# Antibody replacements against a Sulfurovum DUF2249 protein

The starting design is an antibody Fv set against a DUF2249 domain-containing protein from Sulfurovum sp. Every structure here, and every reported gain, loss or tie, is a computed estimate rather than a measurement.

Target sequence: MIKIPLDARELEHPIPLQLAIGYLQKMSQEEYLYMLHRKRPVPLIELAKEKGFICLVEKDKQEVWHILISKNQEINLEELMDV

Starting design: VH: QVHLVQSGAEVKEPGSSVTVSCKASGGNFGYFRFSWVRQAPGQGLEWMGGIVLIADLVTSAQRFQGRVTFTADESTTTVYMDLSSLRSDDTAVYYCARAELNLGDDSPSRFNGDNDSWGQGTLVTVSS VL: EIVMTQSPATLSLSSGERATLSCRASRSVKSGLAWYQQKPGQAPRLLIYDASTRATGFSARFAGSGSGTEFTLTISSLQSEDSAIYYCQQQRYFGPMTFGQGTKVEIK

Predicted complex (target, then binder):
């Protein structure tokens, strides 16, 4: 699985959502989005699930949100999570 | 402060198609969910579907899938509903409605309800 | 799709009485629930969103409550201008947003 990193911790709305949507539209079955964010991106998560993507969302001890999204239904996102 | 102005009433033959337009003025066109809702005479509200521009997402109610198309033209801030294979039970007032989405972060509120807006409605009559 | 079921179909009360309208979702919608007021010949007006937040322009007499599958709209002192049909609707960012069949509120 190929990681598409997106560090959105210093980005202001709506840029994190726009970038993530763009990646979701282009990603292959071998790719997954790994997003870092200061806040839980509820609209992105709902959009991804509506489009049939799998998602894993965790907050680390430094209060950073880790969001993994893939269109590959057969992978285990927990194995790819760094939290 | 947002106005939604819909195209005028139409009388249609069974089996034909109709396009209803909905021009939005004011506000940020990109952050809106546009919905189409119809109401047959003496009946309740029926959600038909809509478009979310920033997400590039079009959804429709299952009963209209295959017959309805929703599109948008950003340059004219206009959304469209096309309904095909019309029949007499499609006679209704068709509304467009716009909701401003609160797409920022983990806000407890999903919507900015103060910017919810409805068009004046478009009567489509399908002759029997 | 989620089915929204409203009760009663018609609520006929005297002015000043408390009206209670119910809405049930076939599956949990969490707090994603709106109420609309519609008077004859008019487009619906958003009354309550996020289950309990009142839209600007409506009196504090209107209150929404509930979460999950069970929701209530209360009108604490019914006025003549409150005579209308009230619809609940599942609200989402994306996807289907079905309406209930409506509750007609009328003043005796």
């Amino acid at each position: 699985m190929i990681k598409i990193p997106l560090d959105a911790r210093e980005l202001e709305h709506p840029i994190p959502l726009q970038l993530a949507i763009g990646y979701l539209q282009k990603m292959s079955q071998e790719e997954y989005l790994y997003m870092l964010h200061r806040k839980r991106p509820v609209p992105l998560i709902e959009l991804a699930k509506e489009k049939g993507f799998i998602c894993l969302v965790e907050k680390d001890k430094q209060e950073v949100w880790h969001i993994l999204i893939s269109k590959n239904q057969e992978i285990n996102l927990e194995e790819l999570m760094d939290v | 402060q947002v106005h939604l102005v819909q195209s005028g009433a139409e009388v249609k033959e069974p089996g034909s198609s109709v396009t209803v337009s909905c021009k939005a003025s004011g506000g940020n066109f990109g952050y809106f969910r546009f919905s189409w809702v119809r109401q047959a005479p003496g009946q309740g509200l029926e959600w038909m579907g809509g478009i979310v521009l920033i997400a590039d997402l079009v959804t429709s109610a299952q009963r209209f899938q295959g017959r309805v198309t929703f599109t948008a033209d950003e340059s004219t801030t206009t959304v469209y509903m096309d309904l095909s294979s019309l029949r007499s039970d499609d006679t209704a007032v068709y509304y467009c409605a716009r909701a401003e989405l609160n797409l920022g972060d983990d806000s407890p509120s999903r919507f900015n309800g103060d910017n919810d807006s409805w068009g004046q409605g478009t009567l489509v009559t399908v002759s029997s | 799709e989620i089915v929204m079921t409203q009760s009663p179909a018609t609520l006929s009360l005297s002015s000043g009485e408390r009206a209670t309208l119910s809405c049930r979702a076939s599956r949990s919608v969490k707090s994603g629930l709106a109420w609309y007021q519609q008077k004859p010949g008019q487009a619906p007006r958003l009354l309550i969103y996020d289950a309990s937040t009142r839209a600007t322009g409506f009196s504090a007499r209107f209150a929404g409550s509930g979460s999950g599958t069970e929701f209530t709209l209360t009108i604490s002192s019914l006025q003549s201008e409150d005579s209308a049909i009230y619809y609940c609707q599942q609200q989402r960012y994306f996807g289907p947003m079905t309406f209930g069949q409506g509750t007609k509120v009328e003043i005796k």

Numbering runs sequentially along each chain. Binder residues are labelled heavy or light, and the rest are the target's.

Heavy Tyr31 and Ile54 rest against Pro14, with the isoleucine also reaching Gln18. In CDR-H3, heavy Leu103 meets Leu17 and Pro43, heavy Asp105 and Asp106 meet Lys39 and Arg40, and heavy Arg110 pairs with Glu46. Light Arg92, Tyr93 and Phe94 line the helix bearing Pro43, Glu46, Leu47 and Glu50.

## Round 1: heavy aspartate 105 to glutamine

This CDR-H3 aspartate lies against Lys39. How would you characterise the binding outcome of a neutral amide here?

Result: Predicted binding is about unchanged, and the starting design remains the current lead. The glutamine touches Leu36, but the binder adopts a different pose, so the tie says little about the original contact.

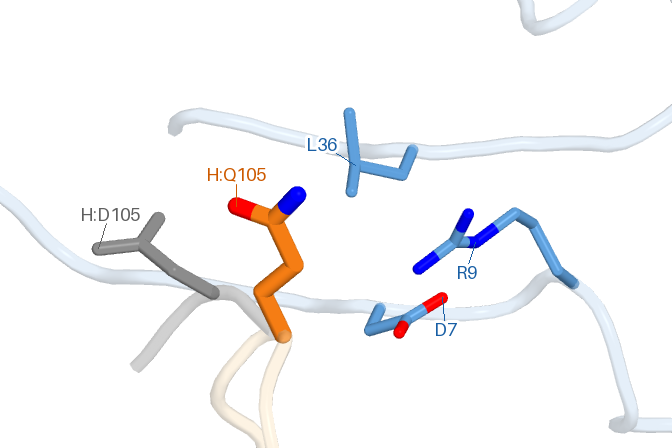
Heavy aspartate 105 to glutamine, with the old binder laid onto the new pose: old side chain gray, new one orange, and target Asp7, Arg9 and Leu36 blue. In every panel, a dashed line is a polar contact in that particular model; the discussion ignores those that don't recur across predictions.

## Round 2: heavy arginine 110 to lysine

Heavy Arg110, in CDR-H3, forms a salt bridge with Glu46. Does lysine compromise binding?

Result: No, predicted binding is intact, and the current lead stays. The lysine makes no lasting target contact, which suggests the bridge contributes little.

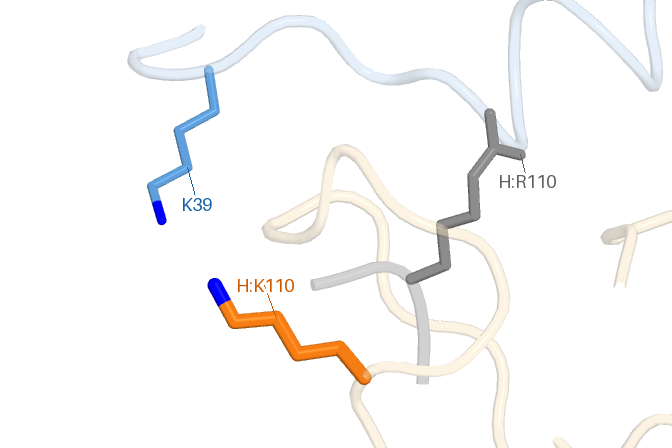
Heavy arginine 110 to lysine, old binder laid onto the new pose, with target Lys39.

## Round 3: heavy glycine 104 to aspartate

This CDR-H3 glycine only grazes His13. Would you expect an aspartate variant to keep, gain or lose binding?

Result: It is predicted to gain a great deal and becomes the current lead. The aspartate forms a salt bridge with Arg38 in a target loop, which apparently outweighs the like charge of nearby Glu12. Heavy Tyr31 also gains contact with Leu17 and Gln18, and the heavy Ala55 backbone hydrogen-bonds to Lys51, so the bridge may help seat the whole heavy chain.

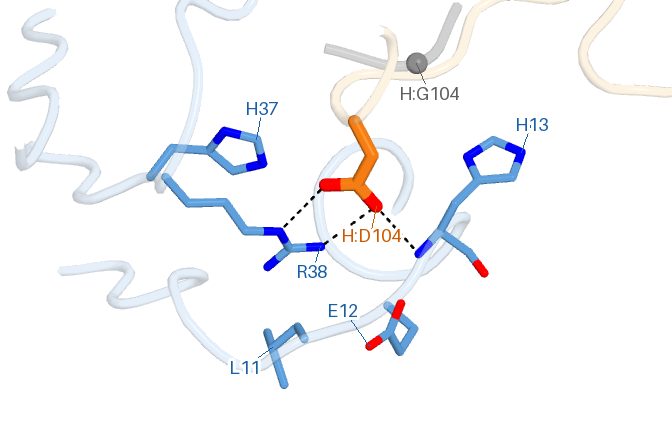
Heavy glycine 104 to aspartate, with target Leu11, Glu12, His13, His37 and Arg38.

## Round 4: light lysine 30 to arginine

Light Lys30, in CDR-L1, has no consistent contact with the target. What is the binding outcome of arginine here?

Result: Binding is computed to be much the same, and the replacement is not kept. The arginine finds no stable partner either, the likely reason it matters little. Heavy Tyr31 loses contact with Leu17 at no evident cost.

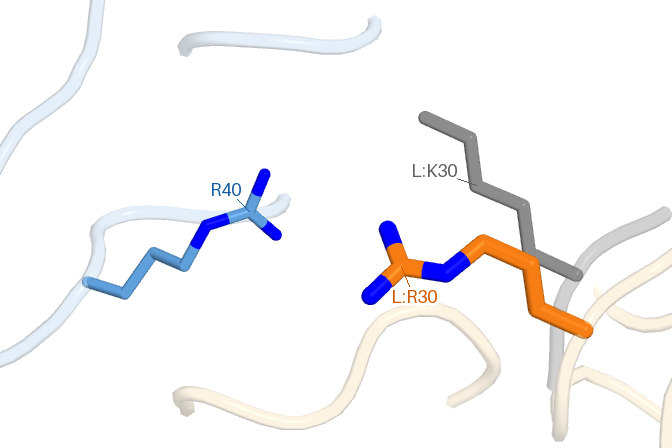
Light lysine 30 to arginine, with target Arg40.

## Round 5: heavy glutamate 100 to histidine

Heavy Glu100, in CDR-H3, hydrogen-bonds to His13. Is binding compromised by histidine?

Result: Yes, predicted binding is weaker, so the current lead stands. The new histidine holds no regular target contact. A carboxylate is a good hydrogen-bond acceptor for His13, and the shorter ring probably cannot take over that job.

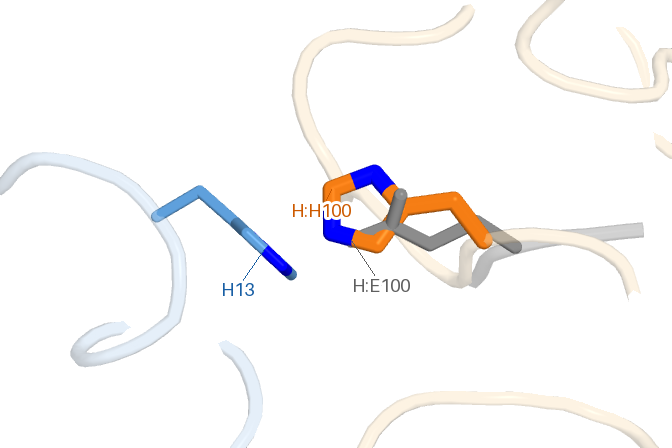
Heavy glutamate 100 to histidine, with target His13.

## Round 6: heavy leucine 103 to threonine and light glycine 95 to tyrosine

Heavy Leu103 nestles among Pro16, Leu17, Pro41, Pro43 and Leu44, while light Gly95, in CDR-L3, has no persistent contact. Is this variant likely to keep, gain or lose binding?

Result: It is predicted to lose heavily, and neither replacement is kept. The complex cannot be modelled reliably. The smaller, polar threonine may underfill a hydrophobic patch, or tyrosine may crowd the light loop, but this round cannot separate the two.

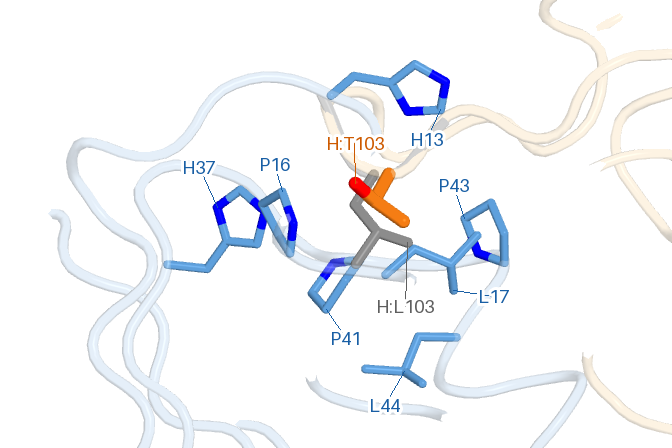
Heavy leucine 103 to threonine, with target His13, Pro16, Leu17, His37, Pro41, Pro43 and Leu44.

## Round 7: heavy arginine 110 to aspartate

In the current lead, heavy Arg110 still pairs with Glu46. How would you describe binding with the charge reversed?

Result: Predicted binding is essentially unchanged, and arginine stays. The aspartate does not engage the target, and heavy Tyr31 loses Leu17. With both lysine and aspartate tolerated, this salt bridge looks dispensable.

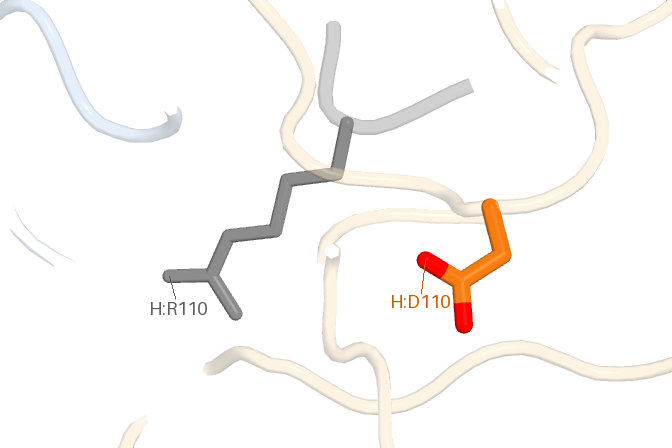
Heavy arginine 110 to aspartate, old binder laid onto the new pose, with no target residue near enough to draw.

## Round 8: heavy aspartate 104 to tyrosine

Heavy Asp104 bridges to Arg38 and sits near Glu12. Does tyrosine compromise binding?

Result: Yes, severely in the prediction, and the current lead is retained. The ring leans on His13 but cannot replace the charge pair. The Tyr31 and Ala55 contacts that the heavy chain gained in round 3 disappear, and new contacts from heavy Asp105 to His37, Lys39 and Pro41 evidently do not compensate.

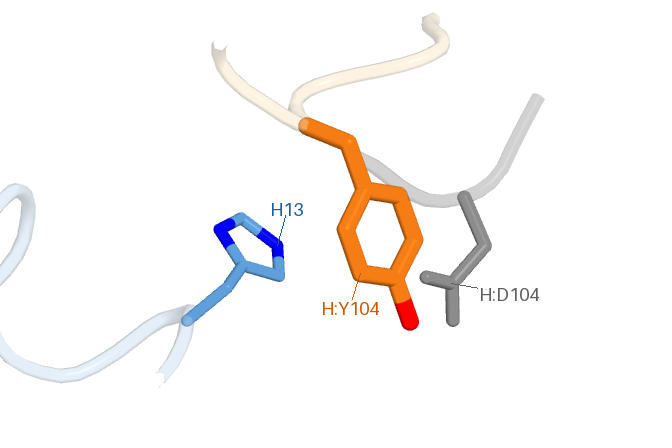
Heavy aspartate 104 to tyrosine, old binder laid onto the new pose, with target His13.

## Round 9: heavy aspartate 104 to arginine

The same aspartate has a positive neighbour in Arg38 and a negative one in Glu12. Should we expect arginine to keep, gain or lose binding?

Result: A large loss is predicted, and aspartate stays. No dependable pose emerges. Arginine could in principle pair with Glu12, but giving up the bridge and setting a long positive side chain beside Arg38 probably matter more.

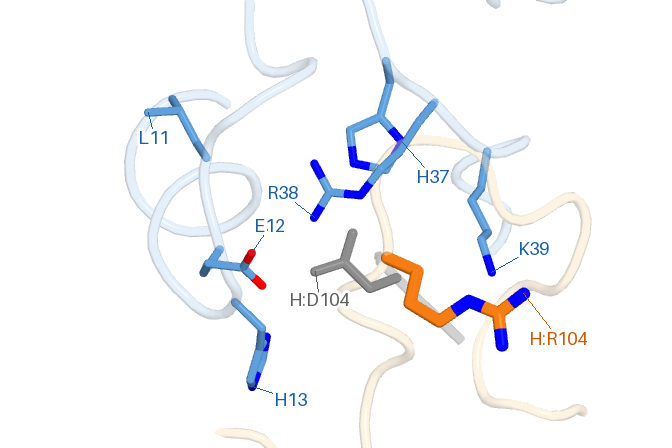
Heavy aspartate 104 to arginine, variant laid onto the earlier design's pose, with target Leu11, Glu12, His13, His37, Arg38 and Lys39.

## Round 10: heavy aspartate 104 to tryptophan and light phenylalanine 94 to methionine

Heavy Asp104 pairs with Arg38, and light Phe94, in CDR-L3, rests on Glu46 and Leu47. How would you characterise binding after both replacements?

Result: Predicted binding is greatly impaired, and both are dropped. The tryptophan touches His13, His37 and Lys39, while the methionine meets Leu47 and Glu50. Heavy Tyr31 loses Leu17, heavy Asn102 loses His13 and heavy Leu103 loses Pro43. The missing salt bridge is a plausible cause, though the methionine's share is unknown.

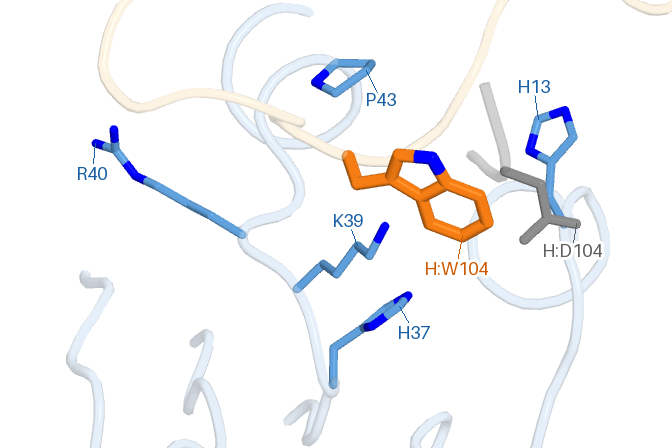
Heavy aspartate 104 to tryptophan, old binder laid onto the new pose, with target His13, His37, Lys39, Arg40 and Pro43.

## Round 11: heavy aspartate 104 to glycine and light arginine 92 to serine

Heavy Asp104 holds Arg38, whereas light Arg92, in CDR-L3, now only brushes Glu46 and Glu50. Does shortening both compromise binding?

Result: Yes, predicted binding falls sharply, and the current lead stands. The binder's placement is too uncertain to read contacts from. Restoring glycine undoes round 3, which could explain the drop without telling us what the serine does.

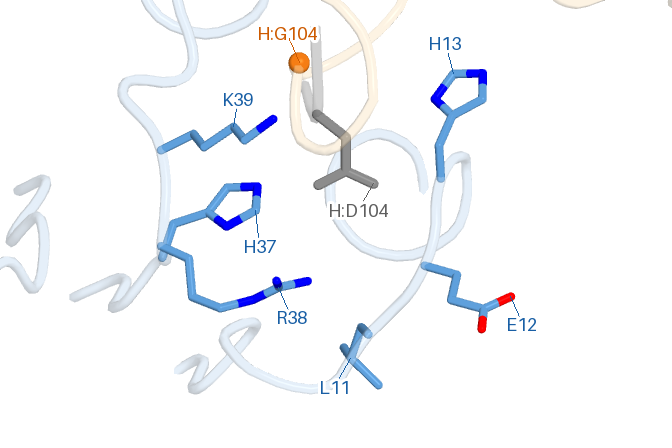
Heavy aspartate 104 to glycine, with target Leu11, Glu12, His13, His37, Arg38 and Lys39.

## Round 12: light tyrosine 93 to histidine

This CDR-L3 tyrosine lies against Val42, Pro43 and Glu46, with a backbone hydrogen bond to Glu46. Would you expect histidine to keep, gain or lose binding?

Result: It is predicted to gain, and the variant becomes the current lead. Histidine makes the same contacts, so these do not explain the gain. A smaller polar ring may simply suit the space beside the acidic Glu46.

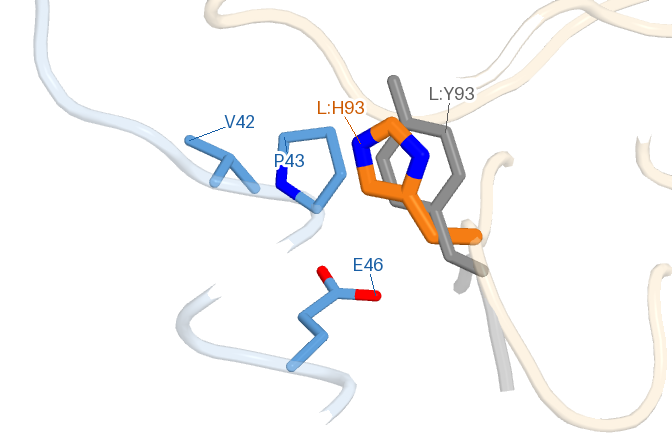
Light tyrosine 93 to histidine, with target Val42, Pro43 and Glu46.

## Round 13: light histidine 93 to leucine

Light His93 contacts Val42, Pro43 and Glu46, and keeps the backbone hydrogen bond. What is the binding outcome with leucine?

Result: Predicted binding is impaired, so histidine stays. Leucine retains only Pro43. Light Phe94 gains Glu50 and heavy Asp104 gains His13, but the Arg38 salt bridge is lost. A flat ring seems to sit against this helix better than a branched side chain.

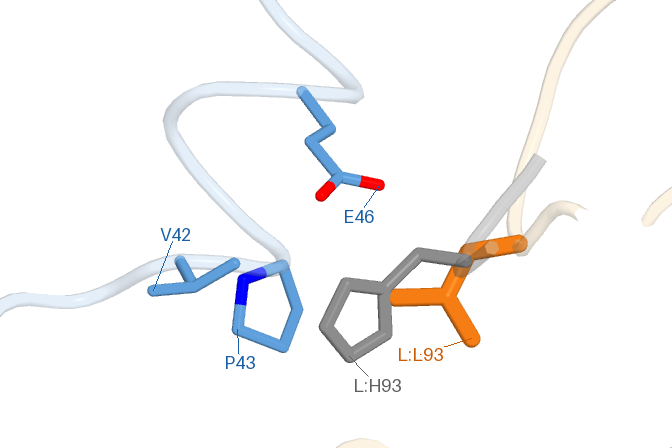
Light histidine 93 to leucine, with target Val42, Pro43 and Glu46.

## Round 14: heavy phenylalanine 32 to tyrosine and heavy proline 108 to aspartate

Neither heavy Phe32, in CDR-H1, nor heavy Pro108, in CDR-H3, keeps up contact with the target. Does replacing both compromise binding?

Result: No, it strengthens predicted binding, and the pair enters the current lead. The tyrosine stays off the target, and the aspartate sits near the like-charged Glu46, so the benefit is probably indirect. Heavy Tyr31 gains a hydrogen bond to Gln18, and heavy Ile54 and Leu101 reach Leu17. Heavy Leu103 gives up Pro41 and Pro43, and heavy Asp104 loses a backbone hydrogen bond to Lys39. The loops may have resettled, but neither replacement can be credited alone.

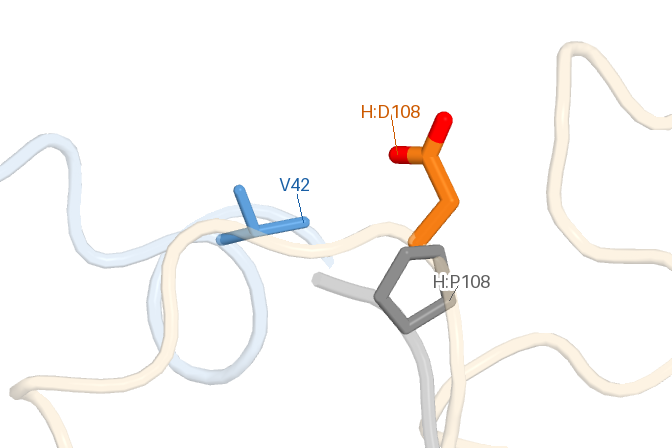
Heavy proline 108 to aspartate, with target Val42.

## Round 15: light glycine 95 to phenylalanine

Light Gly95 now just skims Glu50. Is a phenylalanine variant likely to keep, gain or lose binding?

Result: It is predicted to lose substantially, and glycine stays. The ring hardly engages Glu50 either. Heavy Val52 gains Leu47, heavy Leu103 gains Pro41 and heavy Arg110 gains Val42. However, heavy Tyr31 loses Leu17, and backbone hydrogen bonds from heavy Leu103 to His37 and heavy Asp105 to Val42 vanish. Bulk here probably displaces neighbouring loops, which would also fit round 6.

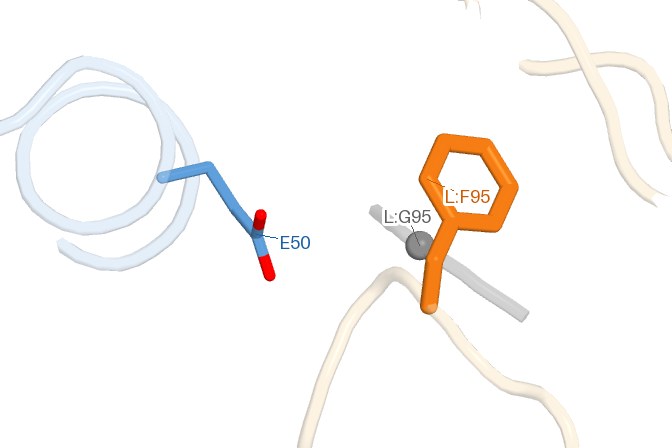
Light glycine 95 to phenylalanine, with target Glu50.

## The final design

The best design overall comes from round 14. It carries heavy Tyr32, Asp104 and Asp108 with light His93. It is predicted to bind far better than the start, and its interface is modelled with confidence.

Final design: VH: QVHLVQSGAEVKEPGSSVTVSCKASGGNFGYYRFSWVRQAPGQGLEWMGGIVLIADLVTSAQRFQGRVTFTADESTTTVYMDLSSLRSDDTAVYYCARAELNLDDDSDSRFNGDNDSWGQGTLVTVSS VL: EIVMTQSPATLSLSSGERATLSCRASRSVKSGLAWYQQKPGQAPRLLIYDASTRATGFSARFAGSGSGTEFTLTISSLQSEDSAIYYCQQQRHFGPMTFGQGTKVEIK

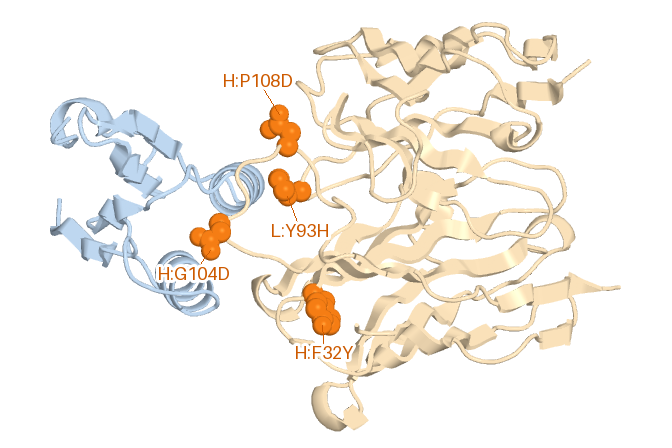
The whole final complex, target pale blue and binder pale orange, with side chains that differ from the start as orange spheres.

## What this target wants

The predictions favor polar anchors around a hydrophobic centre. The clearest anchor is aspartate at heavy 104, paired with Arg38, followed by glutamate at heavy 100, hydrogen-bonded to His13. Between the target's helices, heavy Leu101 and Leu103 cover Leu17, Pro43 and Leu44, with heavy Tyr31 and Ile54 also meeting Leu17. Hydrophobic side chains suit this surface, although none of these is tested alone.

Along the helix bearing Glu46, the predictions favor histidine at light 93, beside light Phe94 and a glycine at light 95. Heavy Tyr32 and Asp108 are supported only as a pair, while heavy 110 and light 30 tolerate the replacements tried.

The predictions argue against glycine, aromatic or positive residues at heavy 104, histidine at heavy 100, leucine at light 93 and a bulky ring at light 95.